Side-chain swaps in an antibody Fv directed at plasmid maintenance system killer

Target, plasmid maintenance system killer: MTKRDTKSIASFKCKKTEQIFNRNSVPKFQAIEKAALRKLDQISVSKDLNDLRTPPGNKLHPLSGDRKGQHAIKINDQWRVCFTWEDDQAHGVEIIDYH

Starting Fv, with each chain numbered sequentially: VH: QVQLQQSDAELVKPGASVKISCKASGYTFTNYRIHWVKQKPEQGLEWIGYIDPKYGSTKYNEKFKGKATLTADKSSSTAYMQLNSLTSEDSAVYFCKMNRRGYWGQGTTLTVSS VL: DIVMTQSQKFMSTSLGNRVSVTCKASQNVLDQVAWFQQKPGQSPKTLIYSASNRQSGVPDRFTGSGSGTDFTLTINNVQSEDLAEYFCQQYFSKPYTFGGGTKLEIK

Predicted starting complex, target first:
């Protein structure tokens, strides 16, 4: 059994988001770098979508419209991480501006 | 067309083991997890677990750990569920299905009778 | 475990009517609910996923609604082929759990 193969992020939609997850600096996200990484790390170790309800500040919620079928957790008032959650994995993980 | 074809009904004695098959066609087998569900008359449906056919990784409902073992054979596009140490409580119809929103197999009736 | 409760075990209706099958989760499951149809002697068929998304090939007269704890499957213009048992399932938190089912009868 290998614990490394159980990480819950299957794919990123955004190269810049992947770079943050890999601990690289991204100028666009410099102001939120630490917070974004904490949220991405939390997603990567989650076993259920329910695990992402904690802490309550995540504001875990489904998305609508063109993003119907996706979910998001809050980084701050401007930024969120969105993804599709299926069978214990997050797909198409992306930091997005909700303004 | 997506199809999940399950093996035939089984009549077995208590204490035995059985292996139920689920052959997939009409899609790329390794792209989707296969879930297993138990249905008893009057008791409804229970989720047993799933297998990821690409990697062989599994997740189980805690209730079925030690009872069920899930495997998959990529070369034959077939998922398997082995049930061990059978009792009358294991008598049920068992379904395989593609992921949580996918297609269902036709079911395999297991009767455990002394 | 999250309990999914379908309070109506049996429902009876006439052709052409609208019926609503309800399902209540014991805690917030967001939109992570599916609905299945099982006709007598057959395997289940997926109707709805993510609370309101219709599975491919499912008639428009089947609609799903709700979020959080209260979910509804609505069948408009009921047809004779809709004679079946209907189950909800949450897949928000393991173990995934099903409602007890609602049998729809047509008079």
């Amino acid at each position: 059994m290998t614990k490394r193969d159980t990480k819950s992020i299957a794919s990123f939609k955004c190269k810049k988001t992947e770079q943050i997850f890999n601990r690289n600096s991204v100028p666009k996200f410099q102001a939120i770098e630490k917070a974004a990484l904490r949220k991405l790390d939390q997603i990567s170790v989650s076993k259920d979508l329910n695990d992402l309800r904690t802490p309550p500040g995540n504001k875990l919620h489904p998305l609508s419209g063109d993003r119907k079928g996706q979910h998001a957790i809050k980084i701050n008032d401007q930024w969120r991480v969105c993804f599709t959650w299926e069978d214990d994995q997050a797909h198409g993980v992306e930091i997005i501006d909700y303004h | 067309q997506v199809q999940l074809q399950q093996s035939d009904a089984e009549l077995v004695k208590p204490g035995a083991s059985v292996k139920i098959s689920c052959k997939a066609s009409g899609y790329t087998f390794t792209n989707y997890r296969i879930h297993w569900v138990k249905q008893k008359p009057e008791q409804g449906l229970e989720w047993i677990g799933y297998i990821d056919p690409k990697y062989g990784s599994t997740k189980y409902n805690e209730k079925f750990k030690g009872k069920a073992t899930l495997t998959a054979d990529k070369s034959s596009s077939t998922a398997y569920m082995q049930l061990n140490s059978l009792t009358s409580e294991d008598s049920a119809v068992y379904f395989c299905k593609m992921n949580r929103r996918g297609y269902w197999g036709q079911g395999t009736t297991l009767t455990v009778s002394s | 475990d999250i309990v999914m409760t379908q309070s109506q075990k049996f429902m009876s209706t006439s052709l052409g009517n609208r019926v609503s099958v309800t399902c209540k989760a014991s805690q917030n499951v967001l939109d992570q609910v599916a609905w299945f149809q099982q006709k007598p002697g057959q395997s289940p068929k997926t109707l709805i996923y993510s609370a309101s998304n219709r599975q491919s090939g499912v008639p428009d007269r089947f609609t799903g609604s709700g979020s959080g704890t209260d979910f509804t499957l609505t069948i408009n213009n009921v047809q004779s082929e809709d004679l079946a048992e209907y189950f909800c399932q949450q897949y928000f938190s393991k173990p995934y759990t099903f409602g007890g089912g609602t049998k729809l009868e047509i008079k």

All structures and changes in binding described here were predicted by computation, and none was measured.

Design 1. Swapping light-chain phenylalanine 92 to isoleucine was predicted to be neutral. In the starting Fv, this CDR-L3 ring lay against Leu49, Asn50 and Arg53 in a helical part of the target. Isoleucine kept the contacts with Leu49 and Asn50 but no longer reached Arg53. A compact, branched hydrocarbon thus appeared to cover enough of the patch, and the Arg53 contact seemed dispensable in this pose. With nothing gained, the starting Fv remained the current lead.

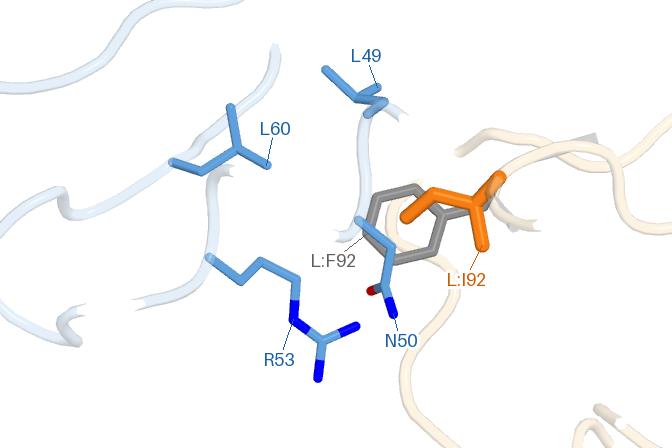
Light-chain phenylalanine 92 (gray) to isoleucine (orange), with target Leu49, Asn50, Arg53 and Leu60 in blue. In every panel, a dashed line is a polar contact in that particular model; the description keeps to bonds found in a majority of the models.

Design 2. Changing light-chain phenylalanine 92 to aspartate was expected to reduce affinity sharply. The ring's contacts with target Leu49, Asn50 and Arg53 gave way to a complex that could not be modelled reliably, so no new contacts could be assigned. Aspartate might in principle pair with Arg53, but it is short and costly to strip of water, and it probably made a poor neighbor for Leu49. The swap was discarded.

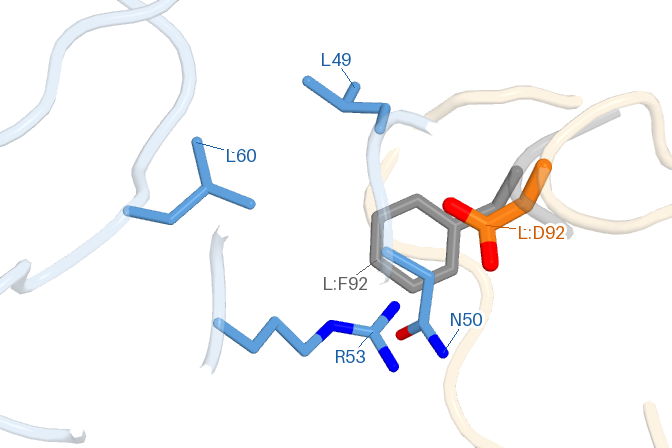
Light-chain phenylalanine 92 to aspartate, shown with target Leu49, Asn50, Arg53 and Leu60.

Design 3. With light-chain serine 93 changed to proline, the Fv was far inferior by the score. Ser93, in CDR-L3, had rested against target Asn50, whereas the variant had no dependable placement on the target. Proline removes both the hydroxyl and the backbone NH, and it restricts the shape of the loop. It may therefore have disturbed the flanking light-chain Phe92 and Lys94, both of which touched the target. Serine was retained.

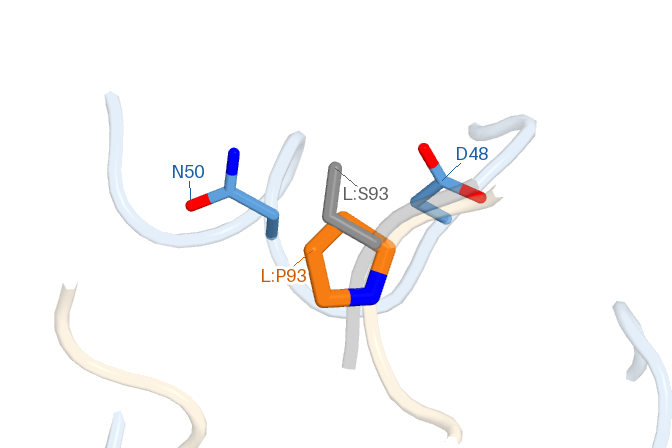
Light-chain serine 93 to proline, with the variant laid onto the earlier design's pose beside target Asp48 and Asn50.

Design 4. The swap of light-chain serine 52 to aspartate was expected neither to help nor to hurt. In CDR-L2, the serine's hydrogen bond to target Lys68 became a salt bridge with the same residue. The charges were complementary, but an ion pair with a flexible lysine often returns little more than it costs in lost hydration, which may explain the lack of benefit. The current lead was unchanged.

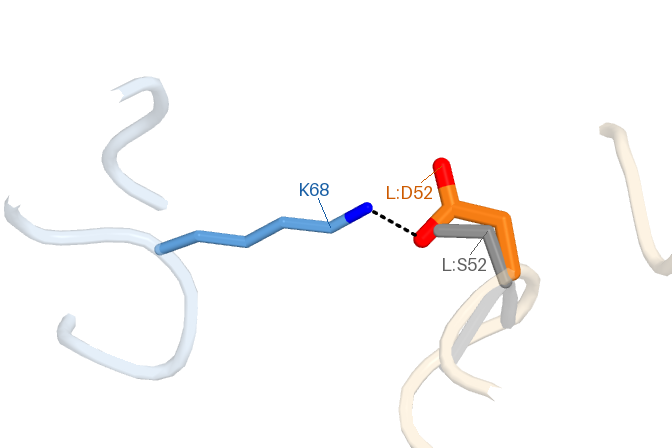
Light-chain serine 52 to aspartate, next to target Lys68.

Design 5. Converting light-chain aspartate 31 to asparagine was predicted to be strongly deleterious. This CDR-L1 aspartate had touched target Pro62 and formed a hydrogen bond with His71, on a target strand. The variant's binding mode was too uncertain to interpret. Asparagine has nearly the same shape but lacks the charge and replaces an accepting oxygen with a donating amide group, so the starting pose may have depended on a carboxylate near His71. The swap was not carried forward.

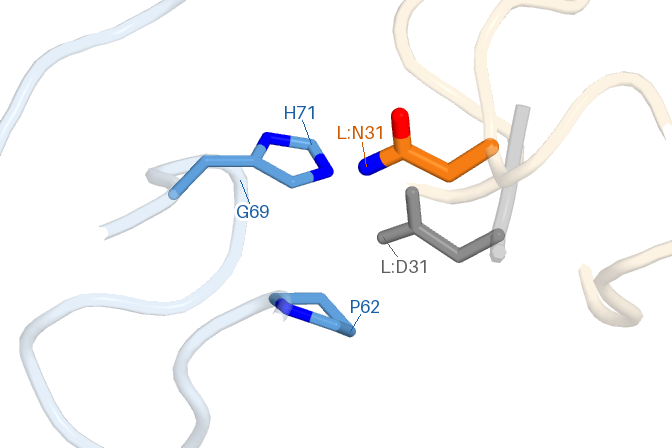
Light-chain aspartate 31 to asparagine, shown with target Pro62, Gly69 and His71.

Design 6. Light-chain phenylalanine 92 to threonine was a swap expected to hurt binding. No trustworthy arrangement replaced the one in which the ring met target Leu49, Asn50 and Arg53. Threonine branches as isoleucine does, but it is smaller and carries a hydroxyl. The comparison with design 1 suggested that branching was insufficient without enough nonpolar surface to cover Leu49. Phenylalanine stayed in place.

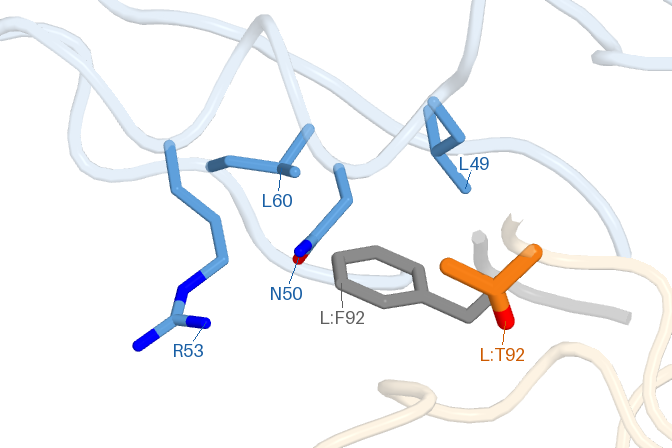
Light-chain phenylalanine 92 to threonine, facing target Leu49, Asn50, Arg53 and Leu60.

Design 7. Replacing heavy-chain histidine 35 with arginine was expected to reduce affinity. The CDR-H1 histidine had formed a hydrogen bond with target Asp87, and arginine made salt bridges with both Asp87 and Asp88 in that acidic loop. Light-chain Phe92 also gained a main-chain hydrogen bond with target Asn50. However, heavy-chain Tyr50 lost its hydrogen bond to target Asp88, and light-chain Asp31 lost contact with target Pro62. The longer side chain may have won its ion pairs at the expense of the surrounding fit, and it was not adopted.

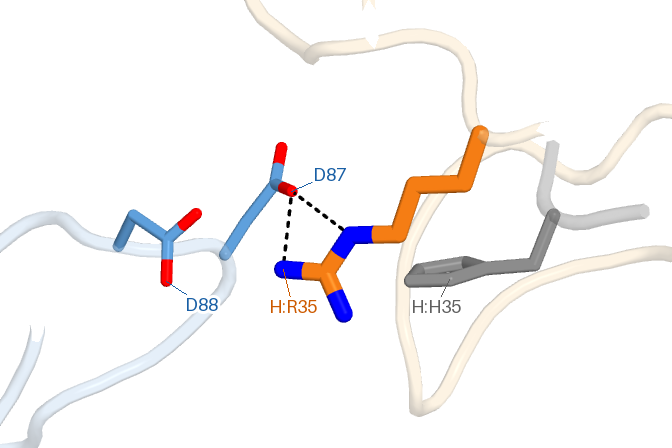
Heavy-chain histidine 35 to arginine, beside target Asp87 and Asp88.

Design 8. Exchanging light-chain lysine 94 for arginine was expected to enhance affinity greatly. The CDR-L3 lysine had made salt bridges with target Asp48 and Asp88 and a hydrogen bond to the backbone of Lys47, while its own backbone bonded to Asp48. Arginine kept that backbone bond, lay against Asp48, and formed salt bridges with Asp48 and Asp51. Its broad guanidinium group was plausibly better suited to spanning these neighboring carboxylates. The Fv also shifted on the target. Heavy-chain Arg33 and His35 lost their contacts with target Asp87, while heavy-chain Asp52 gained a hydrogen bond to the backbone of target Thr6. The shift brought like charges together as well, placing heavy-chain Arg33 near target Lys47 and heavy-chain Asp52 near target Asp5. The predicted gain therefore probably reflected the whole rearrangement as well as the local ion pairs. This design became the current lead.

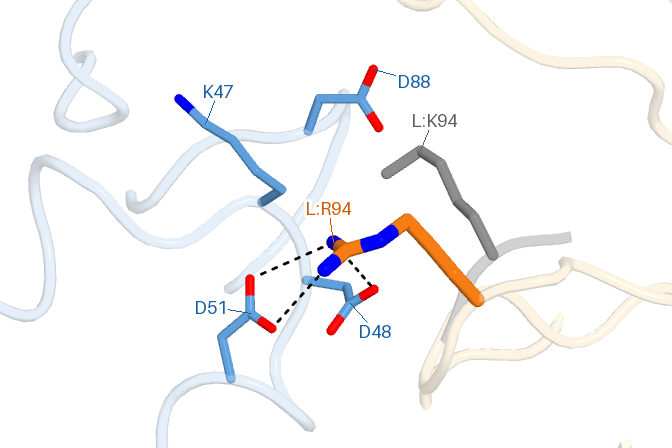
Light-chain lysine 94 to arginine, among target Lys47, Asp48, Asp51 and Asp88.

Design 9. The swap of heavy-chain arginine 100 to serine left the Fv far inferior to the current lead by the score. The CDR-H3 arginine had leaned against target Asp87. Serine bonded to that residue through both its side chain and its backbone, and heavy-chain Arg101 gained a salt bridge with target Glu86. Elsewhere, heavy-chain Arg33 lost its packing against target Asp88, heavy-chain Asn99 lost its hydrogen bond to the Asp87 backbone, and light-chain Tyr96 lost its bond to target Asp48. The bulk or charge of Arg100 may have helped seat the Fv over the acidic loop, and it was kept.

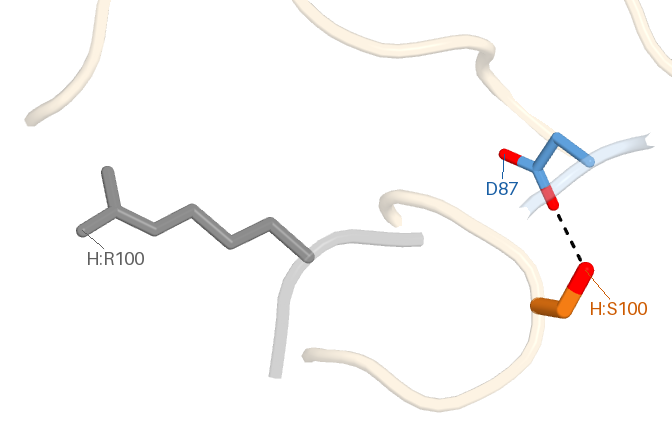
Heavy-chain arginine 100 to serine near target Asp87, with the old binder laid onto the new pose.

Design 10. Changing light-chain phenylalanine 92 to methionine was predicted to be highly deleterious. In the current lead, Phe92 still covered target Leu49, Asn50 and Arg53, and its main chain bonded to that of Asn50. With methionine, the position of the Fv could not be established. Nonpolar character alone was evidently not enough, and the flexible chain may have lacked the firm shape of phenylalanine or isoleucine. That inference was tentative, because isoleucine had been tried only before the pose shifted. The swap was dropped.

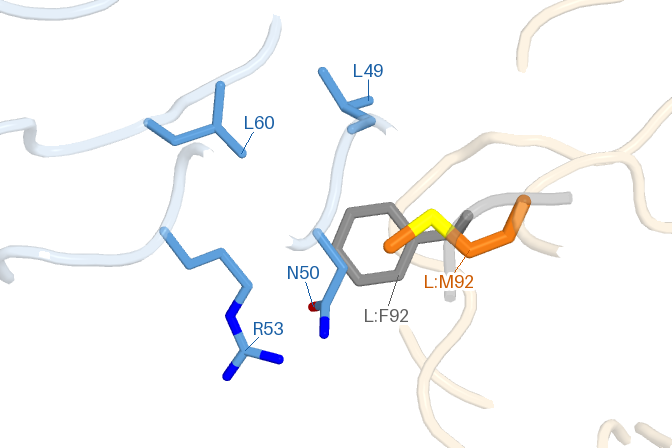
Light-chain phenylalanine 92 to methionine, shown with target Leu49, Asn50, Arg53 and Leu60.

Design 11. Lengthening heavy-chain aspartate 52 to glutamate was expected to hurt. The CDR-H2 aspartate had formed hydrogen bonds with the side chain and backbone of target Thr6. Glutamate gave these up for a salt bridge with target Lys47, yet remained close to the like charge of Asp5. Heavy-chain Arg33 gained contacts with target Lys47, and heavy-chain Arg101 with target Asp87. Against this, heavy-chain Asn99 lost its hold on target Asp87 and Asp88, and light-chain Arg94 no longer lay against target Asp48. The shorter acid seemed to have the better reach for Thr6 and was retained.

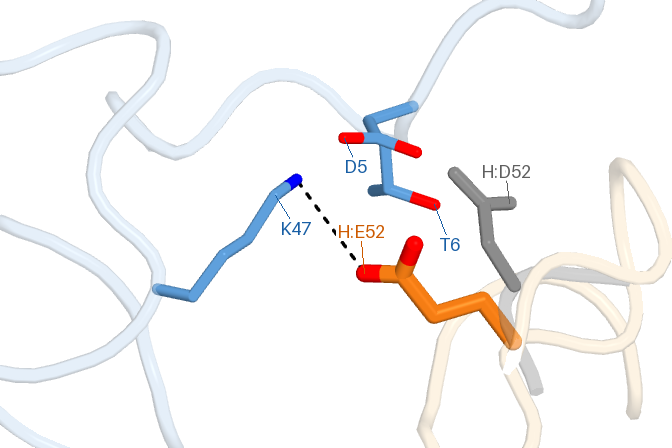
Heavy-chain aspartate 52 to glutamate, with target Asp5, Thr6 and Lys47.

Design 12. The swap of light-chain aspartate 31 to asparagine, now made alongside light-chain Arg94, was predicted to be beneficial. Aspartate had still formed a hydrogen bond with target His71, whereas asparagine only grazed Gly69 and His71. The new interactions arose nearby, where light-chain Ser50 and Tyr91 each gained a hydrogen bond to target Glu86. Removing a negative charge may have let this part of the light chain settle against the glutamate. The same swap had been strongly unfavorable in design 5, so its predicted value apparently depended on the pose that came with Arg94. This design became the current lead, carrying both swaps.

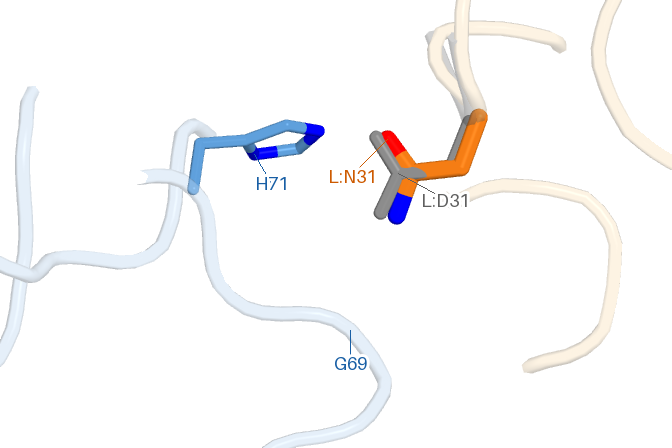
Light-chain aspartate 31 to asparagine, next to target Gly69 and His71.

Design 13. With light-chain serine 50 swapped to arginine, the Fv was inferior by the score. The CDR-L2 serine's hydrogen bond to target Glu86 was replaced by a salt bridge, and the arginine also lay against Thr84 and Glu86. These contacts looked favorable and did not explain the result. One possibility was that confining a long, charged side chain cost more than the ion pair returned. Serine was kept.

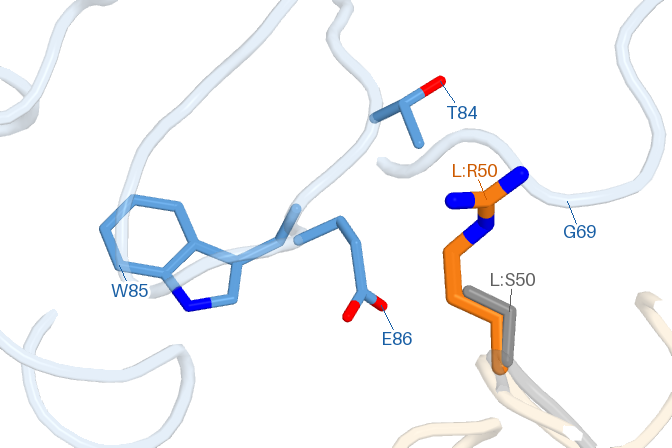
Light-chain serine 50 to arginine, shown with target Gly69, Thr84, Trp85 and Glu86.

Design 14. Swapping heavy-chain tyrosine 55 to arginine was expected to reduce affinity substantially. The CDR-H2 tyrosine had stretched across target Arg4, Asp5 and Thr6, near the amino terminus, while arginine made only a salt bridge with Asp5. Heavy-chain His35 also lost its hydrogen bond to target Asp88, and heavy-chain Asn99 lost its contacts with target Asp87 and Asp88. A flat ring covering this loop probably steadied the heavy chain better than an ion pair could. The current lead stood.

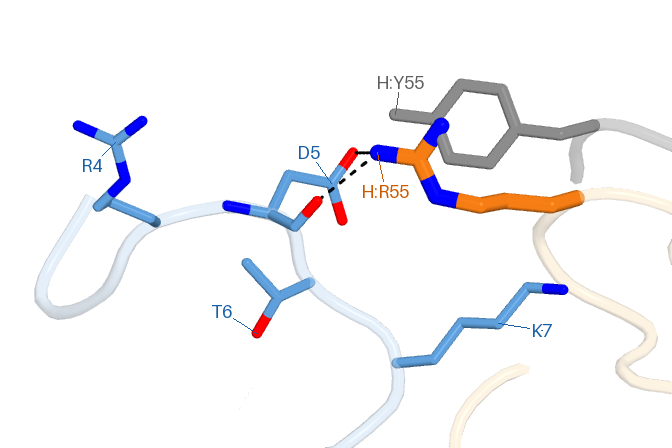
Heavy-chain tyrosine 55 to arginine, against target Arg4, Asp5, Thr6 and Lys7.

Design 15. The change of heavy-chain arginine 101 to asparagine was predicted to be neutral. The CDR-H3 arginine's salt bridge with target Asp87 was exchanged for hydrogen bonds to the same residue, made by the asparagine's side chain and backbone. An uncharged polar partner thus seemed to serve about as well as a positive one here. Lacking any advantage, the swap was not adopted.

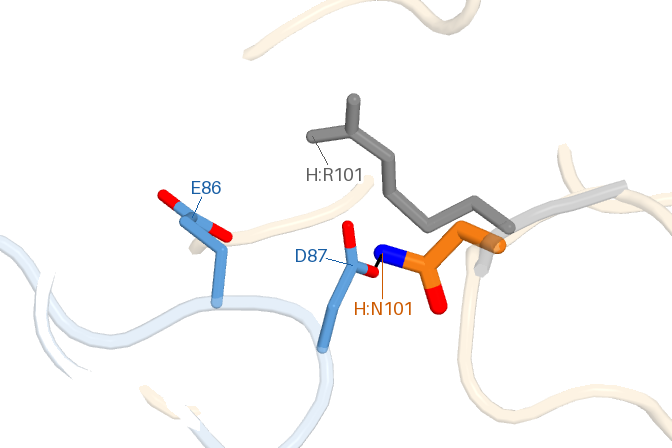
Heavy-chain arginine 101 to asparagine, beside target Glu86 and Asp87.

The best Fv overall was design 12, which combined light-chain lysine 94 to arginine with light-chain aspartate 31 to asparagine. It was far superior to the starting Fv by the score, and its interface was modelled with confidence.

Final Fv: VH: QVQLQQSDAELVKPGASVKISCKASGYTFTNYRIHWVKQKPEQGLEWIGYIDPKYGSTKYNEKFKGKATLTADKSSSTAYMQLNSLTSEDSAVYFCKMNRRGYWGQGTTLTVSS VL: DIVMTQSQKFMSTSLGNRVSVTCKASQNVLNQVAWFQQKPGQSPKTLIYSASNRQSGVPDRFTGSGSGTDFTLTINNVQSEDLAEYFCQQYFSRPYTFGGGTKLEIK

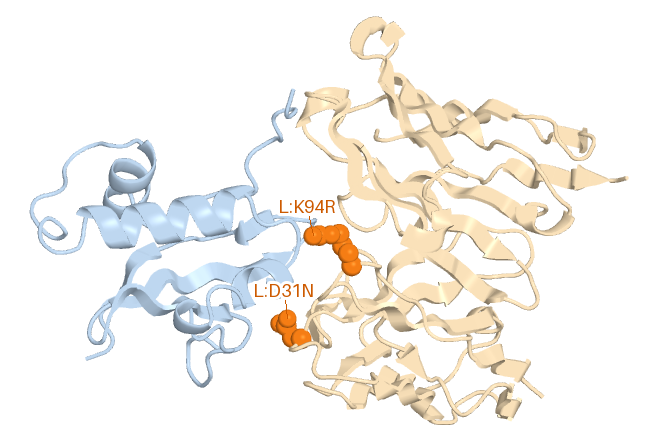
The whole final complex, with the target in pale blue, the Fv in pale orange and the side chains that differ from the start as orange spheres.

The predictions favored a binder anchored by CDR-L3 on the target stretch from Lys47 to Arg53. They preferred arginine at light-chain 94, pairing with target Asp48 and Asp51, and a firm nonpolar side chain at light-chain 92 over target Leu49 and Asn50. Phenylalanine served there throughout, and isoleucine matched it in the starting pose. Between these positions, light-chain Ser93 bonded to target Asn50, while light-chain Tyr96 bonded to target Asp48 and light-chain Gln32 met target Leu49 and Trp85.

At target Glu86, the favored arrangement was hydrogen bonding from light-chain Ser50 and Tyr91, with uncharged asparagine at light-chain 31 once Arg94 was present. Target Asp87 and Asp88 were held by heavy-chain Arg33, His35, Asn99 and Arg101, the last replaceable by asparagine. Heavy-chain Arg100 was much preferred to serine, although it made no notable direct contact in the final model. The target's amino-terminal loop favored an aromatic ring at heavy-chain 55 and a short acid at heavy-chain 52 for bonding to Thr6.

The predictions argued against aspartate, threonine or methionine at light-chain 92, proline at light-chain 93 and glutamate at heavy-chain 52. They also argued against adding arginine merely because a target acid lay within reach: at heavy-chain 35, heavy-chain 55 and light-chain 50, it formed salt bridges and still lowered predicted affinity.